Editing a minibinder against a plant leucine-rich repeat protein

The target is a leucine-rich repeat-containing N-terminal plant-type domain-containing protein from Brassicaceae.

Target sequence: MSLDNWKPAQTYYYDFIDLSENEISGSPARFLNQTEFLVEFKAAGNKLRFDMEKLTFSKTLTTLDLSRNLGFGKVPATVAGLQTLNVSQNHLCGKLPATKFPASAFAGNDCLCGSPLSPCKV

Starting binder: MDGIFEILEAILAYLIKKQGLPERIRIKPIPELNGVIIDISLDDDEYRVFIEEKDDAIPISIEKQ

This is the structural model for those sequences.
Amino acid sequence: MSLDNWKPAQTYYYDFIDLSENEISGSPARFLNQTEFLVEFKAAGNKLRFDMEKLTFSKTLTTLDLSRNLGFGKVPATVAGLQTLNVSQNHLCGKLPATKFPASAFAGNDCLCGSPLSPCKV
Amino acid sequence: MDGIFEILEAILAYLIKKQGLPERIRIKPIPELNGVIIDISLDDDEYRVFIEEKDDAIPISIEKQ
Repeated sequence: MSLDNWKPAQTYYYDFIDLSENEISGSPARFLNQTEFLVEFKAAGNKLRFDMEKLTFSKTLTTLDLSRNLGFGKVPATVAGLQTLNVSQNHLCGKLPATKFPASAFAGNDCLCGSPLSPCKV
Repeated sequence: MDGIFEILEAILAYLIKKQGLPERIRIKPIPELNGVIIDISLDDDEYRVFIEEKDDAIPISIEKQ
């Protein structure tokens, strides 16, 4: 099943979505962009493939867990608006933005660097 | 199960005509079956939907908690 195929009805206000551990494919990008009033999105342990740098989040989103997926790219500075982030065990790479999140939120990626992880090599 | 999100939207349309906004949706696999459980919270009500793919059918049951 593919998250690209979810076309949520515009009359619904989804607050809390948990799709964790479901082998879902596709990208969360369209759903996250189009879902106003979303507070929490969890899709850990799926087959999602996405460019993390291109994800956009509603202002209401506080919790994002995309751990154990096939995400790539850099972590965007816009994650600073979240209260809880977990993007561990993906294929992300690049310098982290200034962040309040613990190292465990970023662990198990391909080549992330910068605090709270090891410094980036020159 | 390819049609799970279409099924979810149809179930929501049915339930919401009784007044309410979805607050929480959780989809979980059923380990020993080719199917899923969908937990839906709407206002004061909780629903559990069982969806199992069998042969040439997709039986669906909805239980109010």

All structures and outcomes here come from a prediction model, so real binding may differ.

What does R24L do in the loop before the binder's first strand? The variant is predicted to bind more weakly than the starting design, our first incumbent. Arg24 lies against the target's Phe16, and with leucine the model cannot place the binder reliably. Leucine might seem a natural partner for an aromatic ring, but its branched shape may fit this loop poorly.

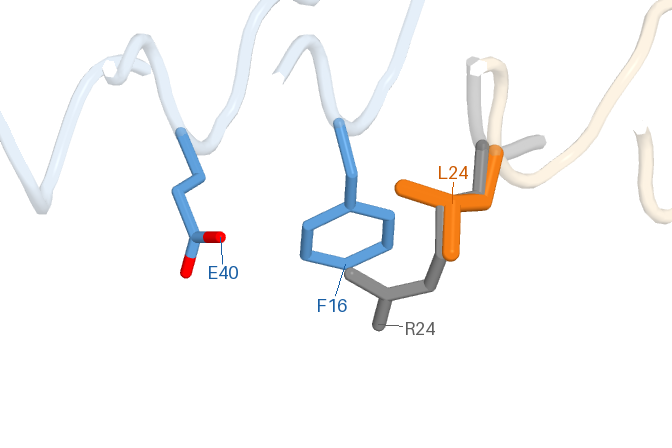
R24L on the earlier pose near target Phe16 and Glu40, with the old side chain gray, the new one orange and target residues blue. Dashes in these pictures mark polar contacts in a single prediction; some don't hold up in repeat predictions, and the text doesn't count them.

How does R26G, in the first strand, compare? Predicted binding is about the same, and the incumbent stays. Arg26 forms a salt bridge with the target's Asp18, which glycine only grazes. That charge pair apparently adds little.

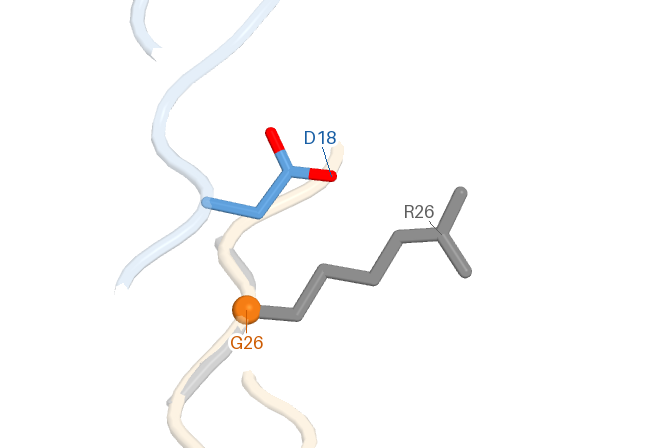
R26G beside target Asp18.

What about I4V in the first helix, together with R24K? The pair is predicted to bind more weakly. In the incumbent, Ile4 rests on the target's Met1 and Arg24 on its Phe16, while the variant has no dependable pose. Both edits keep the chemistry but trim the side chain, and either could be responsible.

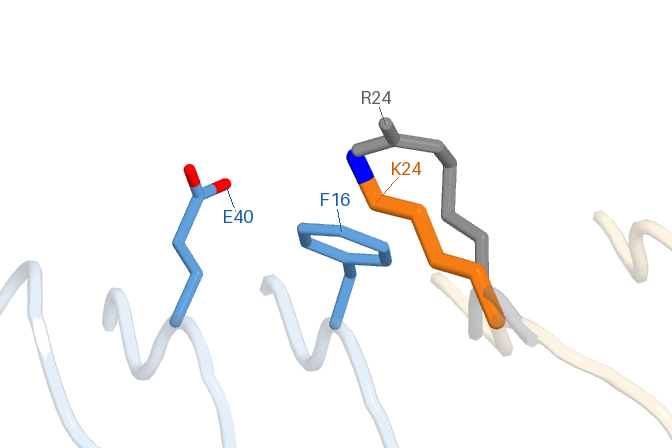
R24K on the earlier pose, near target Phe16 and Glu40.

How do F5P in the helix and R26P in the strand fare? Weaker binding is predicted. Phe5 nestles among the target's Ser2, Leu3, Trp6 and Leu19, and Arg26 pairs with its Asp18. With two prolines, the placement becomes uncertain. Proline lacks a backbone NH and can disrupt both helices and strands, and losing the aromatic ring may add to the cost.

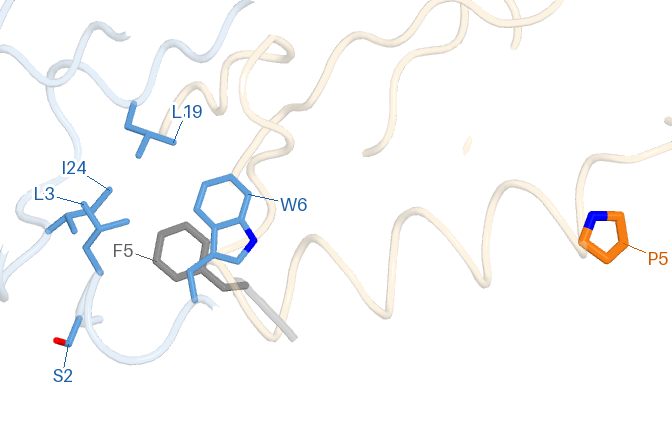
F5P on the earlier pose, among target Ser2, Leu3, Trp6, Leu19 and Ile24.

What follows from the helix edits L8Q and E9N? This variant is also predicted to bind more weakly, and it finds no settled position. Leu8 and Glu9 both lean on the target's Trp6, and Glu9 hydrogen-bonds to that residue, to Tyr14 and to the backbone of Ala9. Glutamine may be too polar for the packing, or asparagine too short for those bonds.

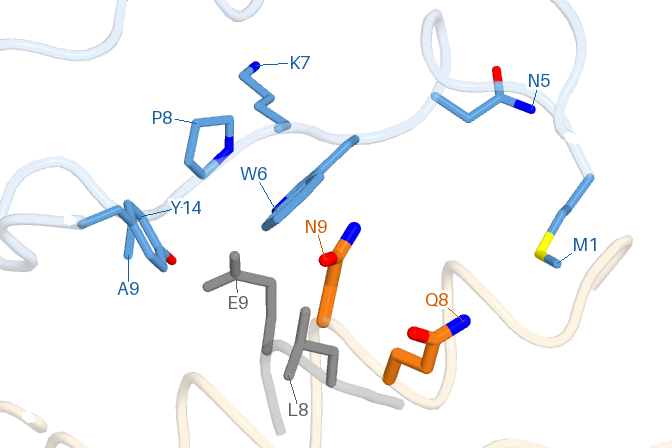
L8Q and E9N on the earlier pose, around target Trp6, Pro8, Ala9 and Tyr14.

What does I4A do alone? The model predicts weaker binding and no longer docks the binder with confidence. Alanine removes most of the side chain that meets the target's Met1, so this small hydrophobic contact, or the support Ile4 gives its own helix, seems to matter.

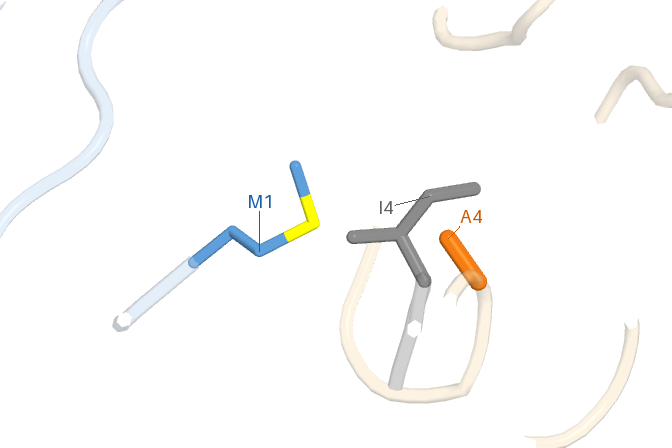
I4A beside target Met1.

And R24G, back in the loop? It is predicted to bind more tightly and becomes the incumbent. Gly24 only brushes the target's Tyr14 and Phe16, but the binder's Arg26 and Ser41 now settle against Phe16, while its Leu12 eases off Tyr14. Removing the side chain may make room for those neighbors, or let the loop bend more comfortably.

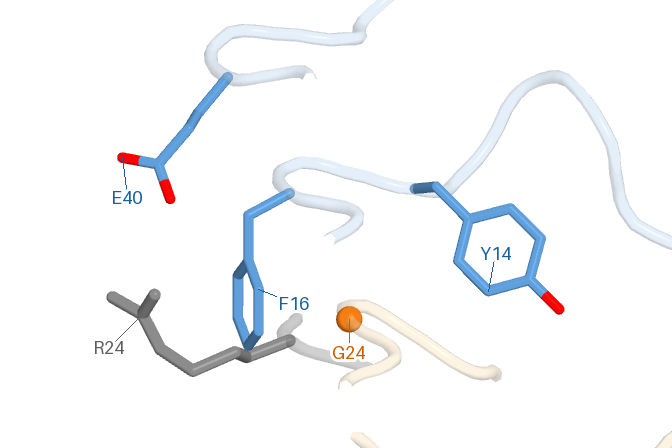
R24G near target Tyr14, Phe16 and Glu40.

How does the new incumbent take E9Q in the helix and P22F in the loop? The result is predicted to bind much more weakly, with no trustworthy pose. Glu9 hydrogen-bonds to the target's Trp6 and Ala9, and Pro22 sits against its Gln10 and Tyr14. Glutamine gives up the charge, while phenylalanine swaps a compact, rigid residue for a bulky one. This round cannot separate the two effects.

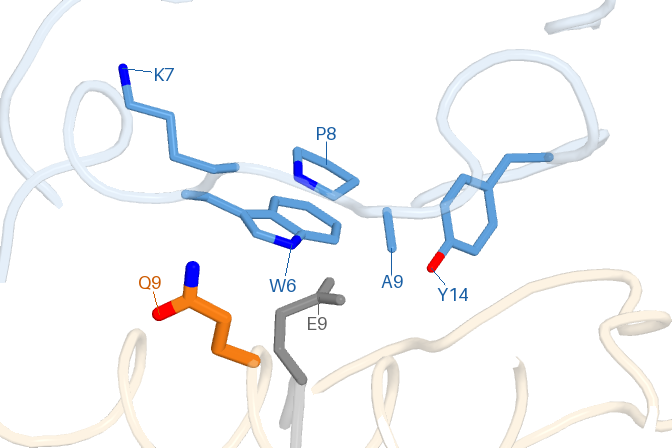
E9Q on the earlier pose, near target Trp6, Pro8, Ala9 and Tyr14.

What of M1G at the binder's tip, with L12I in the helix? Much weaker binding is predicted, and the docking is unresolved. The binder's Met1 and Leu12 make only glancing contact with the target's Met1 and Tyr14, respectively, so the contacts do not explain a loss this large.

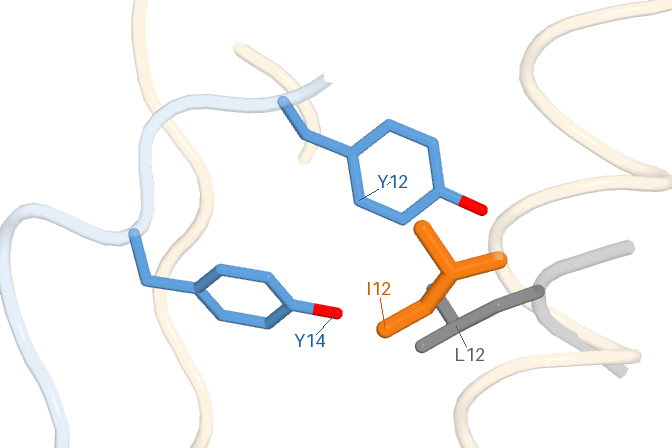
L12I near target Tyr12 and Tyr14.

Where do M1A and L8N lead? This pair, too, is predicted to bind much more weakly and lacks a clear pose. The binder's Met1 hardly meets the target, whereas Leu8 covers part of the target's Trp6. A short polar residue against that ring is a plausible cause, though neither edit is tested alone.

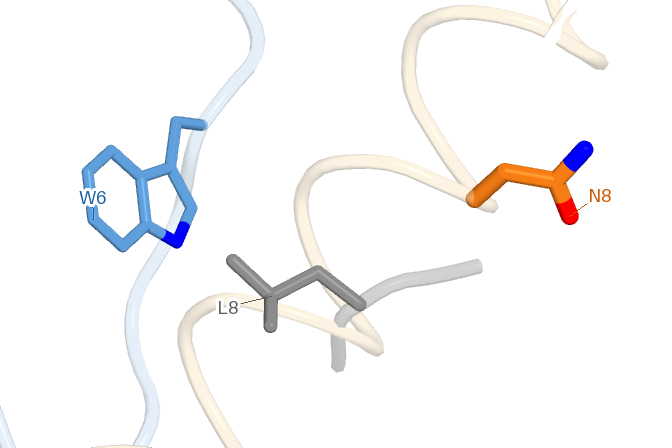
L8N on the earlier pose, beside target Trp6.

What happens with E23K in the loop and P31K in the first strand? The variant is predicted to bind more tightly, and both edits carry forward. Glu23 puts a negative charge close to the target's Asp15. Lys23 turns that repulsion into a salt bridge and keeps the backbone hydrogen bonds to Asp15 and Phe16. Position 31 has no lasting target contact before or after, so the charge reversal is the likelier explanation, although it is not isolated.

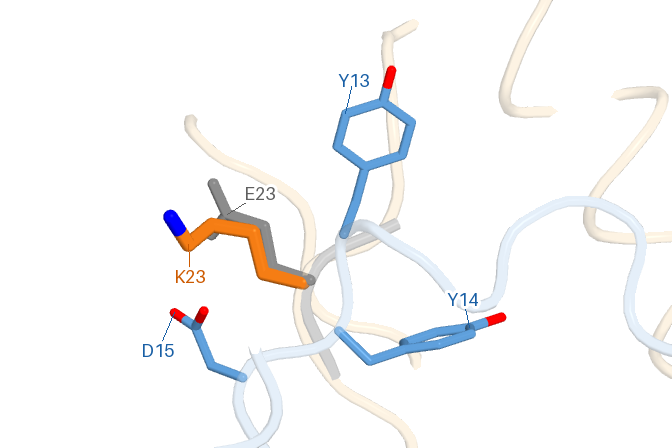
E23K near target Tyr13, Tyr14 and Asp15.

How about I4Y in the helix with P29E in the strand? Predicted binding is much weaker. Tyr4 still meets the target's Met1, but Glu29 gives up proline's contact with the target's Glu21 and only skims Asn22. The binder's Leu8, Arg26 and Ile27 also lose their packing on Trp6, Phe16 and Asn22, respectively. The larger ring may pry the helix away, or the new acid may be repelled by this acidic stretch of the target.

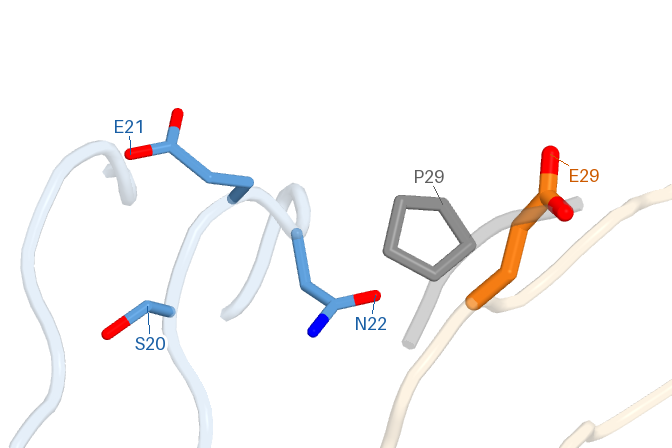
P29E near target Ser20, Glu21 and Asn22.

What do I25E and S41P do in the first and second strands? They are predicted to make binding much weaker, leaving no convincing pose. The incumbent's Ile25 packs against the target's Tyr14 and Ile17 and pairs through its backbone with Phe16 and Asp18, while Ser41 touches Phe16. Glutamate would push a charge into a hydrophobic spot, and proline could distort the binder's sheet.

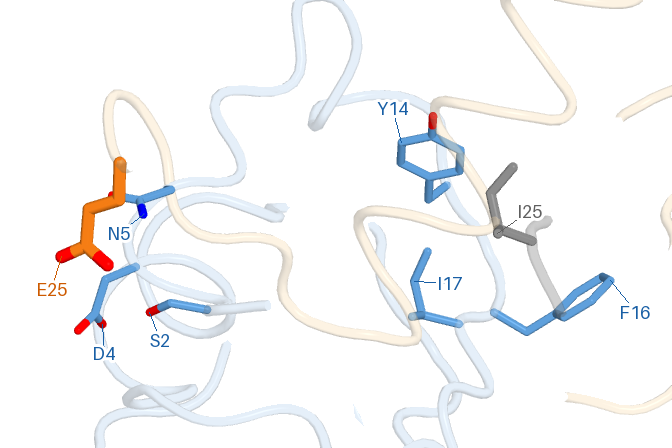
I25E on the earlier pose, near target Tyr14, Phe16 and Ile17.

How do F5L in the helix and P29K in the strand compare? The model expects much weaker binding and cannot settle on an arrangement. Phe5 fits against the target's Ser2, Leu3 and Trp6, a space leucine may underfill. Lysine could in principle pair with the target's Glu21, which Pro29 touches, but no such benefit shows in this combination.

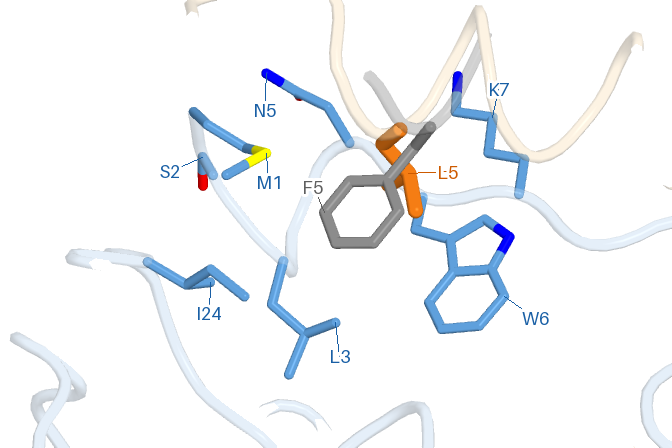
F5L on the earlier pose, near target Ser2, Leu3, Trp6 and Ile24.

What comes of E9L in the helix and V36Q in the second strand? The variant is predicted to bind much more weakly, and its position is uncertain. Leucine cannot make Glu9's side-chain hydrogen bonds to the target's Trp6 and Ala9. Val36 scarcely reaches the target's Asn22, which makes E9L the stronger suspect, though V36Q could disturb the binder's fold.

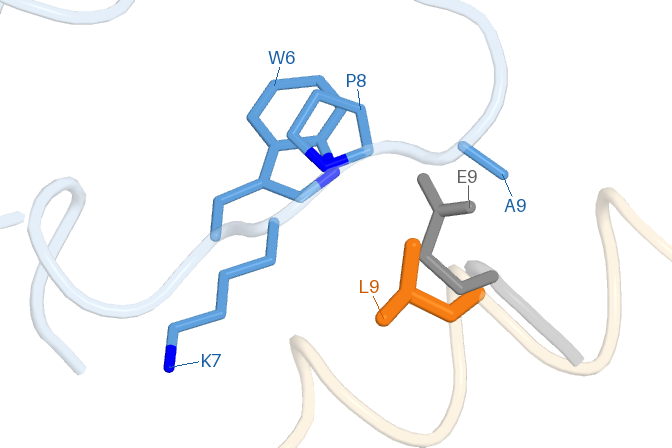
E9L on the earlier pose, near target Trp6, Lys7, Pro8 and Ala9.

What does G24K do in the loop? Much weaker binding is predicted, again without a reliable pose. Gly24 has only faint contact with the target's Tyr14 and Phe16, so there is little packing to lose. With glycine now ahead of arginine, leucine and lysine, this position seems to need space or backbone freedom.

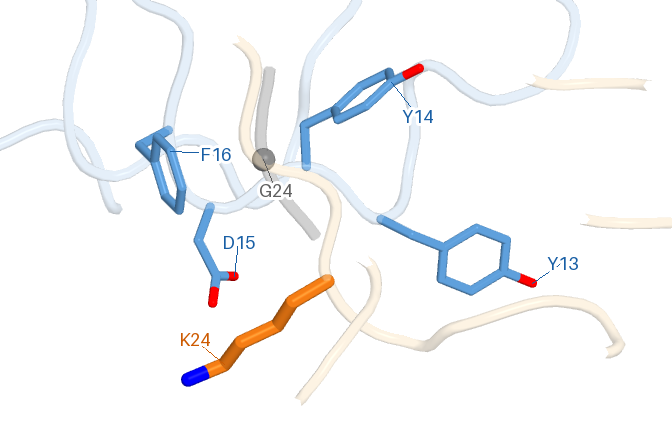
G24K on the earlier pose, near target Tyr13, Tyr14, Asp15 and Phe16.

What about L21M in the loop with P29A in the first strand? The pair is predicted to bind more tightly and becomes the incumbent, in a shifted pose. Met21 lies on the target's Tyr12, where leucine lay on Tyr13. Ala29 trades proline's contact with the target's Glu21 for packing on Leu19 and backbone hydrogen bonds to Asp18 and Asn22.

Elsewhere, the binder's Glu9 and Leu12 regain their contacts with the target's Tyr14, and its Ile25 reaches Tyr12. The binder's Pro22 leaves Tyr14, and Lys23 loses its backbone bonds to Asp15 and Phe16. Alanine supplies the backbone NH that proline lacks, which may let the strand pair in a new register, but the two edits share the credit.

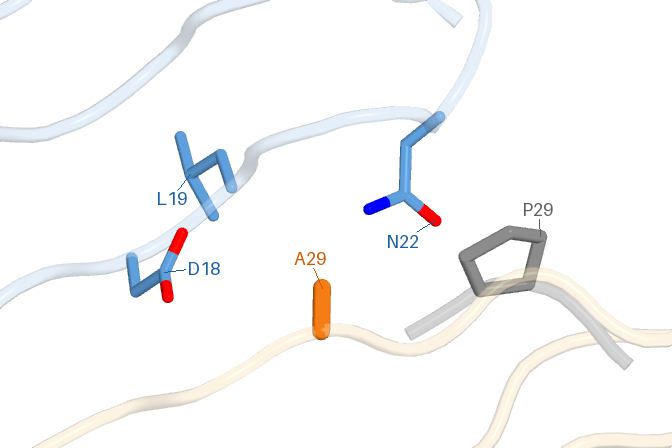
P29A near target Asp18, Leu19 and Asn22, with the old binder laid onto the new pose.

This last incumbent is the best design overall. It carries L21M, E23K, R24G, P29A and P31K, and is predicted to bind much more tightly than the start, with a confidently modelled interface.

Final binder: MDGIFEILEAILAYLIKKQGMPKGIRIKAIKELNGVIIDISLDDDEYRVFIEEKDDAIPISIEKQ

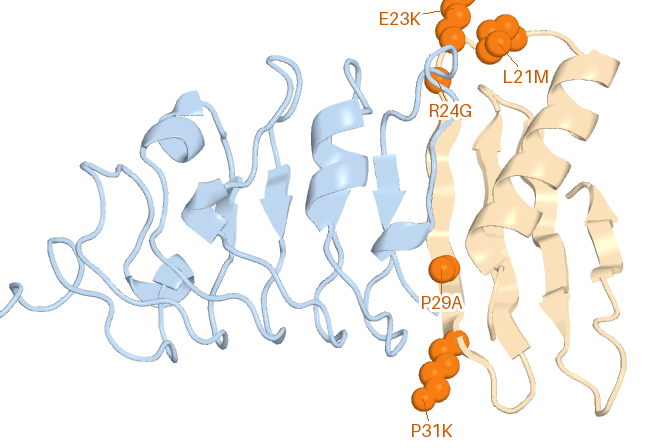
The final complex, with the target pale blue, the binder pale orange and side chains that differ from the start as orange spheres.

The predictions favor a binder that grips this target with a helix and a strand. On the helix, they favor hydrophobic Ile4 against the target's Met1, aromatic Phe5 among Leu3, Trp6 and Leu19, and Leu8 on Trp6. Glu9 supplies hydrogen bonds to Trp6, Ala9 and Tyr14, while nonpolar Leu12, Ile16 and Met21 gather around the target's Tyr12.

On the strand, the binder's Ile25, Ile27 and Ala29 pair through their backbones with the target from Tyr13 to Asp18, and their nonpolar side chains meet its tyrosines, Ile17 and Leu19. Glycine is preferred just before the strand, at position 24. Lysines at 23 and 31 suit the acidic surface, with Lys31 forming a salt bridge to the target's Glu23 in the final pose.

The predictions argue against shrinking Ile4 to alanine or putting a long side chain at 24. On evidence from paired edits only, they also discourage replacing Phe5 or Glu9, making position 8 polar, adding prolines to the helix or strands, and placing acids at 23, 25 or 29.